Mutating a minibinder against a Parcubacteria tyrosine phosphatase domain protein

A tryptophan near the target's C-terminus, the first of two in a row, marked this binding site. The target was a tyrosine specific protein phosphatases domain-containing protein from the Parcubacteria group, and the binder was a 67-residue minibinder. All structures and effects on binding described here came from computation rather than experiment.

Target sequence: MLQPLISLICEKLYLGNAAAATDKDIINRYAIKKIFSVTDNWKHRPDERFCADLEIEQKILPISDEPFTGYDKVLVENIFPWIKKGLEAERGVLIHCAAGASRSPSATMAYLVWSGMVSPEDSIVMVLVAHPCAAPDIGVLKSFFKTINSDIPDIDMVEKIFKKRRNQMWWKFLINL

Starting binder sequence: MIITIRIKRKGSPLRYTVKKVTDTGAIKYLFKVNGFDLSRNITKEEAEHILDVLSAADDIEVEIEIE

Backbone model:
Amino acid sequence: MLQPLISLICEKLYLGNAAAATDKDIINRYAIKKIFSVTDNWKHRPDERFCADLEIEQKILPISDEPFTGYDKVLVENIFPWIKKGLEAERGVLIHCAAGASRSPSATMAYLVWSGMVSPEDSIVMVLVAHPCAAPDIGVLKSFFKTINSDIPDIDMVEKIFKKRRNQMWWKFLINL
Amino acid sequence: MIITIRIKRKGSPLRYTVKKVTDTGAIKYLFKVNGFDLSRNITKEEAEHILDVLSAADDIEVEIEIE
């Protein structure tokens, strides 16, 4: 299974894990200037010294990988606009959590929808094609989408996208030519 | 030889493109999302993942070009 440390989602917007967020070489390689850390565990995010040394702006949503409430204003009025401003200024932005599989993919999908960039369905497809290890907890995904006043796509659609196919697909012939 | 696969979901402005380019035995895979100005080299395994995800979506339009 593909498990990248960091994936490009759209121009300058990156999604990753704790290893990517604390790796000076990765941060410099992708010119990351803003880090949104989606974790309640300080061991899974860069500390203040790391950020100061690399001139990185950091914002933290201190959640575990469980459904949450109470962060609507922080996300909608502070963090998401701050991400948008960074991208508009062509600065690299990294959204990450511990493993990069649930909290940060969910936050990224919600950001994309909040920004008006894509529909809820497209946000899920777009993140999963770019970041193969994305497998968000449904409750966490719902918590993020609730903050932006959106429903998630139908559960059948979500399940189809996240499930591995074992049977031969029509495109396999073309790829193996 | 160049194989271009373009996939679009009905109602979506996003078009996903996967290219397989074979030149003198060397094989490269490219991925682009037309709704965003992205173009990048990918591995074969990444190309297969992208196509698997996109083919699972409902109501897709597929365009295939072989050159």

That tryptophan, W170, formed a greasy patch with the target's W171, L174 and I175, which met the binder's first strand and helix. The helix also lay against the target's V129, while binder loops reached the target's D122, M126 and K160. Each trial mutated the running best, initially the starting design, and was compared with it.

Trial 1 introduced F31Y, A56D and D58E, and the predicted verdict was strongly destabilizing for binding. The variant could not be placed reliably on the target. Binder F31, in the third strand, had grazed target V129, helical A56 had grazed K160 and R165, and loop residue D58 had formed a salt bridge with K160. Acids might seem suited to those basic neighbors, but the cause of the loss remained unknown.

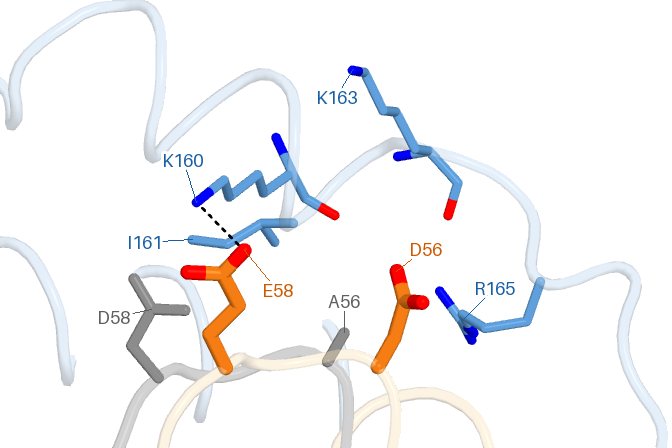
A56D and D58E near target K160, I161, K163 and R165, with old side chains gray, new ones orange and target residues blue. In every panel, a dashed line is a polar contact in that particular model; a bond that most other predictions lack is treated as absent in the text.

In trial 2, P13Y, F31L and E46Q lowered predicted binding. The loop tyrosine only brushed target D122, as the proline had, and the leucine lost the faint touch on V129. Glutamine in the helix loosened the contact with target L2, and binder H49 slipped off V129. These small losses may have added up.

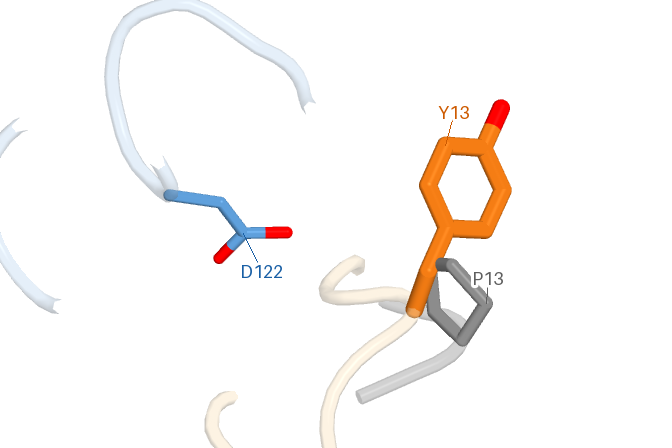
P13Y beside target D122.

Trial 3 combined F36L, H49Y and D52Y, and modelled binding weakened greatly relative to the running best. No dependable pose emerged. Binder loop residue F36 had covered target C10, M117, V118 and M126. In the helix, H49 had nestled among target L2, L128, V129 and P132, hydrogen bonding to the L128 backbone, while D52 lay against R165 and W171. Two tyrosines may have crowded this face.

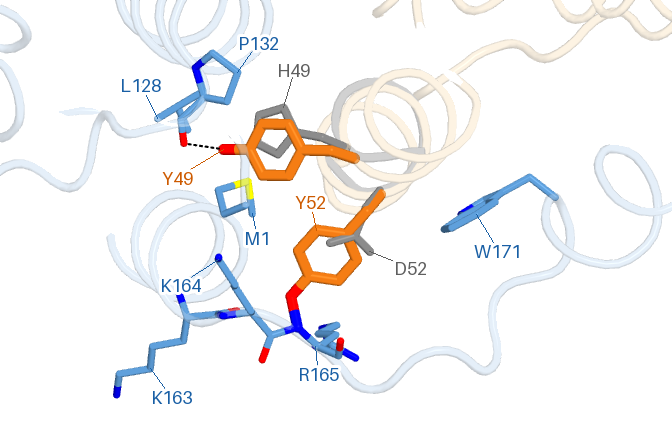
H49Y and D52Y near target L128, P132, R165 and W171.

Following I5Y, E46H and I64W in trial 4, the binder was predicted to bind much more weakly. Its position became uncertain. Binder I5, in the first strand, had rested on target W170 and L174, I64 in the last strand on L174, and E46 on L2. The aromatic patch perhaps lacked room for large rings in place of both isoleucines.

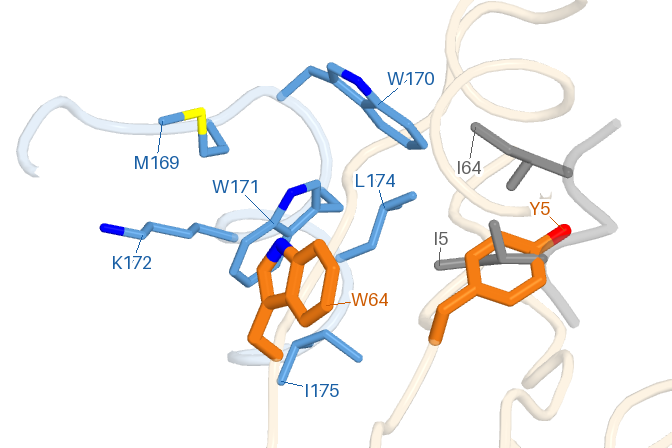
I5Y and I64W, laid onto the earlier design's pose, near target W170, W171 and L174.

The E45Y and E48Q variant of trial 5 was a worse predicted binder than the running best. Both positions lay in the helix. Tyrosine only skimmed target L2, where glutamate had made firmer contact, and glutamine kept the contact with W171. The looser fit or the removal of two negative charges could have been responsible.

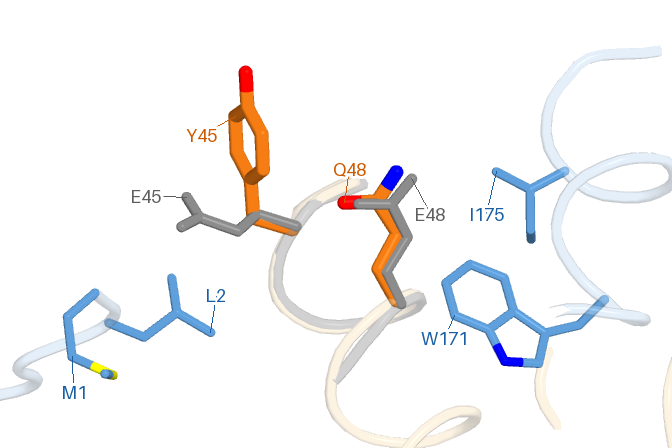
E48Q and E45Y near target L2, W171 and I175.

Trial 6 brought I5Y, Y16F and L54I, which were computed to be strongly destabilizing for binding. Binder Y5 left target W170 and L174 for I175, hydrogen bonding to its backbone. F16, in the second strand, kept target V125 but lost V129, and helical I54 now hardly reached V129. Binder I7 also left W170. New contacts elsewhere, including a hydrogen bond from binder D52 to W171, apparently could not repay the lost hydrophobic packing.

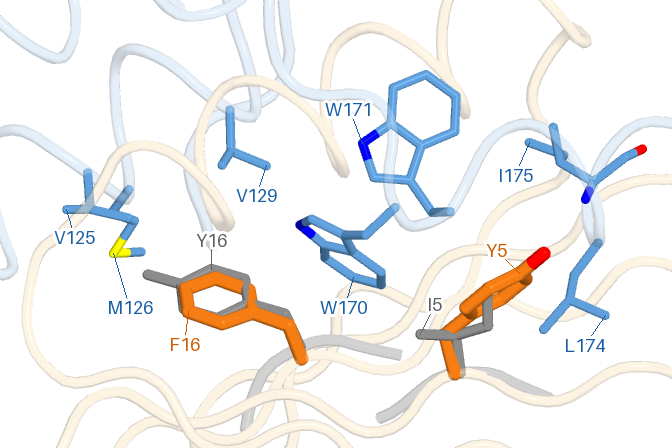
I5Y and Y16F near target V125, V129, W170, L174 and I175.

In trial 7, M1W, F31H and L51I reduced predicted binding. Tryptophan at the binder's N-terminus lost methionine's contact with target L177, and the histidine merely brushed I9 and M126. Helical I51 kept target W171 and I175 and added K172. Binder I5 and I7 both came off W170, suggesting a shift that new contacts with target M117 and V129 did not offset.

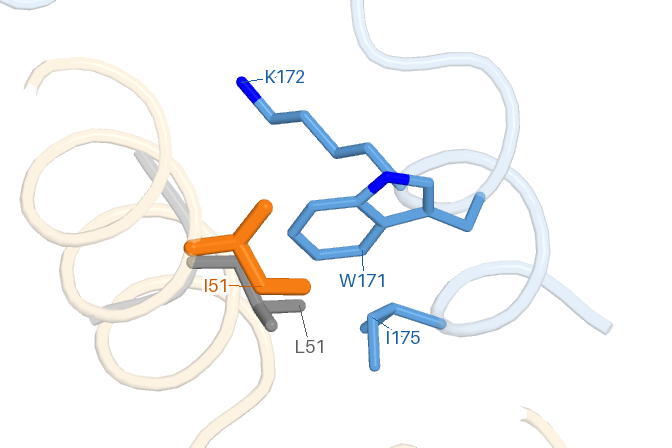
L51I beside target W171, K172 and I175.

With S12Y, L14Y and A56E in trial 8, the predicted binding call was much weaker than the running best. The complex had no trustworthy arrangement. In the binder's first loop, S12 had hydrogen bonded to target D122 and L14 had leaned against it, so tyrosines may have been too bulky there. This was also another unsuccessful variant with an acid at binder position 56, although that change was never isolated.

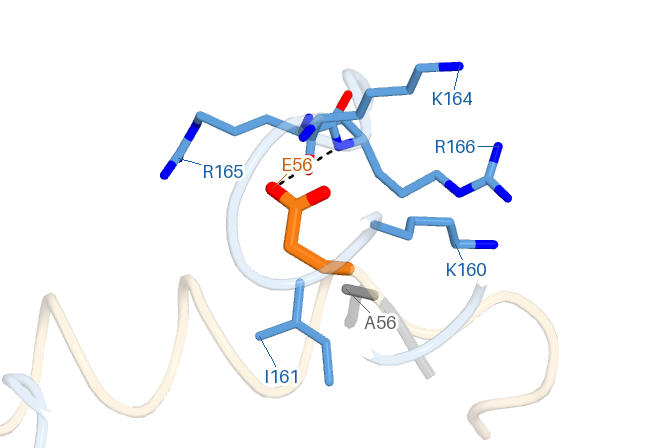
A56E near target K160, I161, K164, R165 and R166.

After R40V and D52E in trial 9, the binder was expected to bind more weakly. Valine in the fourth strand traded slight contacts with target V129 and A130 for one with L8. The longer glutamate kept target R165 but lost W171, and binder V53 left L128, although binder S55 gained a hydrogen bond to W170. Aspartate's shorter reach may have fitted better between R165 and W171.

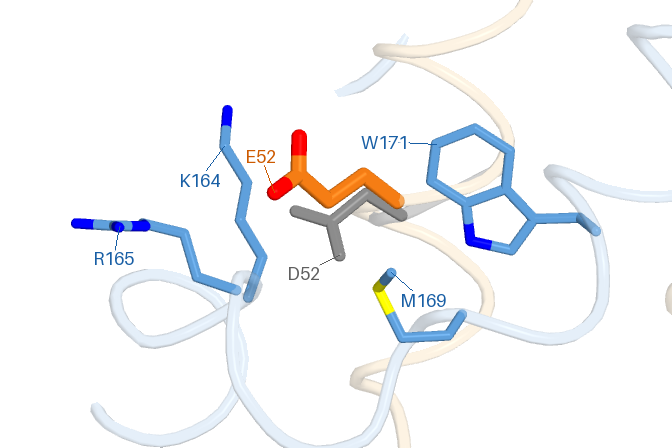
D52E near target K164, R165, M169 and W171.

Trial 10's H49I, L51F and D52Y variant was modelled as a far worse binder than the running best. It found no convincing pose. Isoleucine could not offer histidine's side-chain hydrogen bond to the target L128 backbone, while rings replaced smaller helix residues against W171, I175 and R165. Lost polarity and added bulk were both plausible causes.

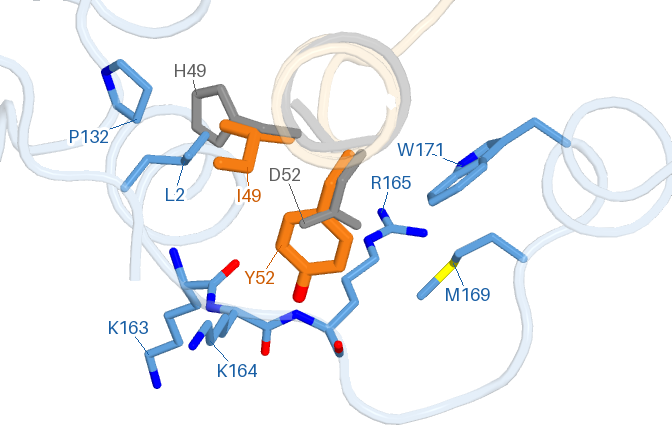
H49I and D52Y, laid onto the earlier design's pose, near target L2, P132, R165 and W171.

Trial 11 made I5L, K20M and E46F, and the computed verdict was heavily destabilizing. The binding mode was unresolved. Binder K20, in the second strand, had hydrogen bonded to the backbone of target I175 and L177, which methionine's side chain could not do. The mutations facing target W170 and L2 may also have contributed.

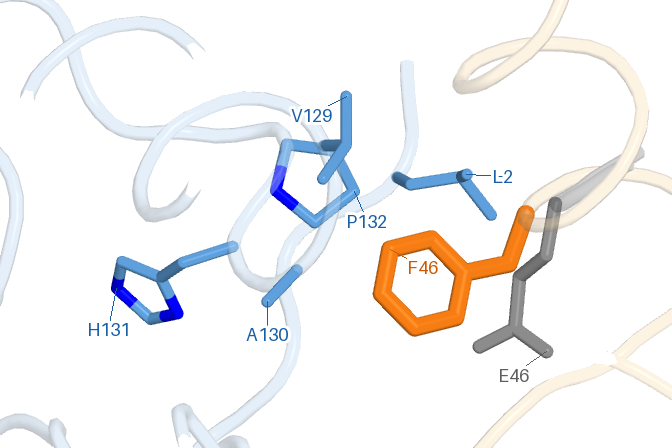
E46F, laid onto the earlier design's pose, near target L2, V129, A130 and P132.

In trial 12, L38F and S55T kept predicted binding about steady. Phenylalanine in the fourth strand extended from target L8 to C10. Threonine in the helix kept target W170 and added packing and a hydrogen bond with W171, but binder I7 lost W170. Gains and losses seemed to cancel, and the starting design remained the running best.

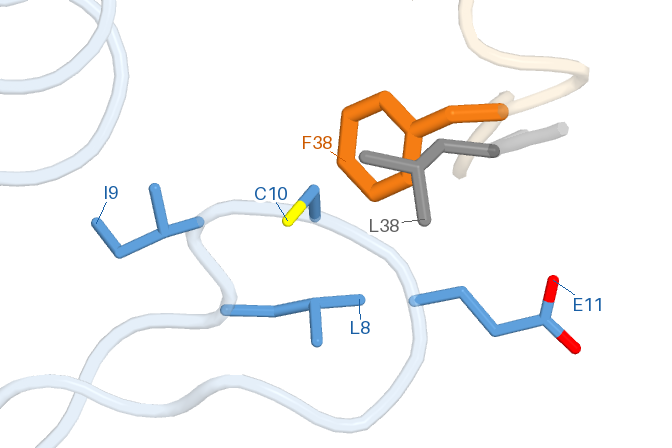
L38F beside target L8, I9, C10 and E11.

Trial 13 combined F31L, N34E and A57L, and modelled binding improved greatly relative to the running best. Neither L31 nor E34, both in the third strand, held a lasting target contact. In the loop after the helix, L57 reached target V125 and I161, a hydrophobic surface that alanine had left unused. Binder L14 gained M126 and S55 hydrogen bonded to W171, while I7 and L38 lost packing. L57 was the likeliest contributor, though it was not tested alone. All three mutations were carried forward.

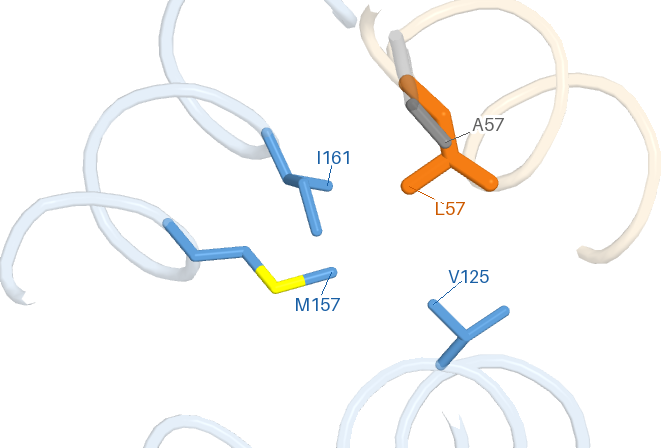
A57L beside target V125, M157 and I161.

Following V21I, F36I and H49N in trial 14, the binder was predicted to bind about as strongly as before. Binder position 21, in the second strand, stayed off the target. I36 kept target M117 and M126 but gave up C10 and V118, and binder L14 picked up V118. N49 made less packing than histidine but hydrogen bonded to the backbone of target L128 and V129, suggesting that a compact donor could serve there. The mutations were not kept.

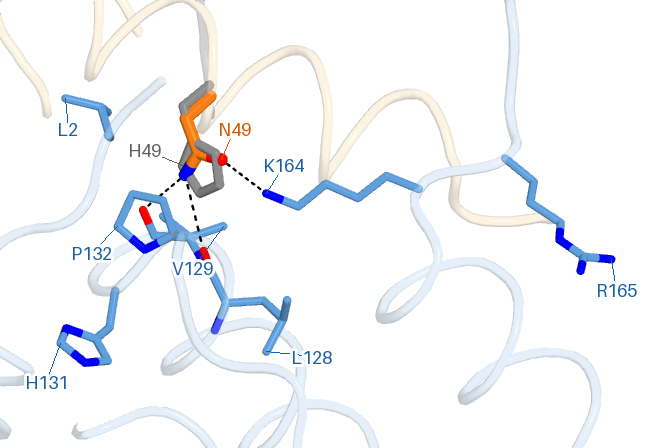
H49N near target L2, L128, V129 and P132.

The E46Y, E48A and L57N variant of trial 15 was a far worse predicted binder than the running best. Tyrosine gained packing with target L2 and P132 and hydrogen bonds to the V129 and A130 backbone. However, alanine lost W171, and polar asparagine only grazed V125, M157 and I161. The binder's first strand also shifted from target L174 and L177 toward W171 and I175. The result fitted a role for L57 without isolating it.

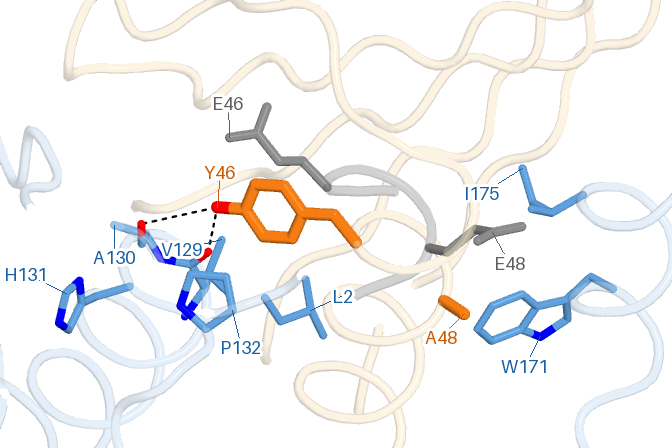
E46Y and E48A near target L2, V129, A130, P132 and W171.

Trial 16 introduced D52N, L54N and I64A, which were predicted to be strongly destabilizing for binding. Neutral N52 lost the salt bridge that aspartate made with target R165 in the running best, along with the W171 contact. N54 and A64 retained only faint contact with target V129 and L174, respectively. Each mutation thinned the interface, so any could have contributed.

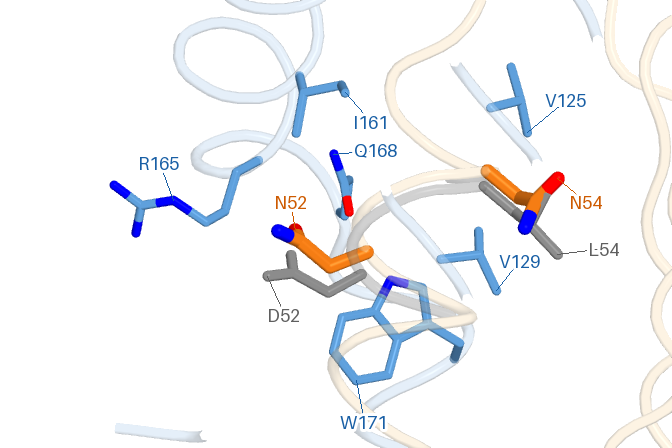
D52N and L54N near target V125, V129, R165 and W171.

In trial 17, F36I and L38F raised predicted binding. Binder I36 kept target M117 and M126 while releasing C10 and V118. F38 spread over target L8, I9, C10 and E11, where leucine had only brushed I9. Binder L14 took up V118, I7 regained W170, and D52 hydrogen bonded to the R166 backbone, although S55 lost its bond to W171. Each mutation had appeared in a neutral trial with other partners, so the smaller residue at 36 may have complemented the larger one at 38. Both were kept.

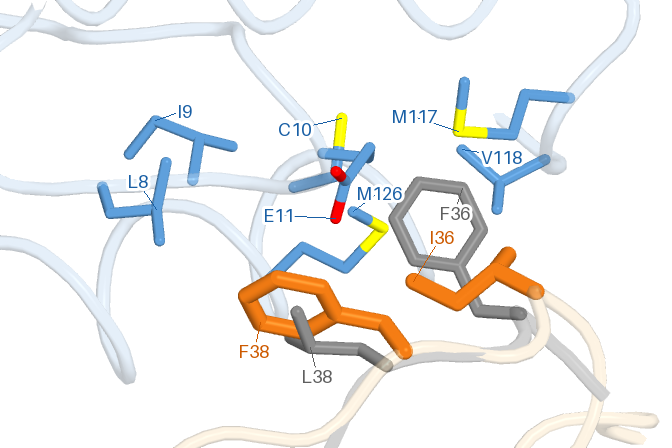
F36I and L38F near target L8, I9, C10, E11, M117, V118 and M126.

The trial 17 design was the overall best. It carried F31L, N34E, F36I, L38F and A57L, had a confidently modelled interface, and was predicted to bind far better than the start.

Final binder sequence: MIITIRIKRKGSPLRYTVKKVTDTGAIKYLLKVEGIDFSRNITKEEAEHILDVLSALDDIEVEIEIE

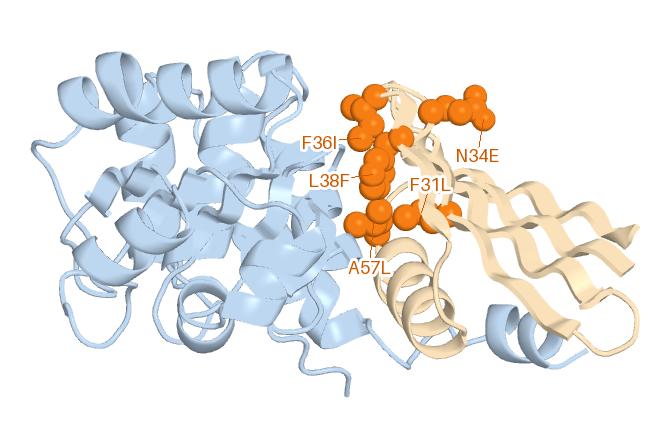
The final complex, with the target pale blue, the binder pale orange and side chains that differ from the start as orange spheres.

The predictions favored broad hydrophobic coverage of this target. Aliphatic binder residues at 3, 5, 7, 51, 62 and 64 covered the patch around target W170, W171, L174 and I175, while Y16, I50, V53 and L54 gathered around target V129. The improved designs added leucine at 57 against target V125 and I161, then paired isoleucine at 36, against M117 and M126, with phenylalanine at 38, along L8 to E11.

Among polar binder positions, the predictions favored a compact hydrogen bond donor at 49 for the target L128 backbone and aspartate at 52 beside R165 and W171. They also favored retaining binder K20 for the target's C-terminal backbone, R9 and S12 for D122, and D58 for K160 and K164. Changes to avoid were large rings at 5, 52 or 64, acids at 56, asparagine at 54 or 57, and replacement of the glutamates at 45, 46 and 48. Every trial changed several residues, so these preferences were inferences from combinations.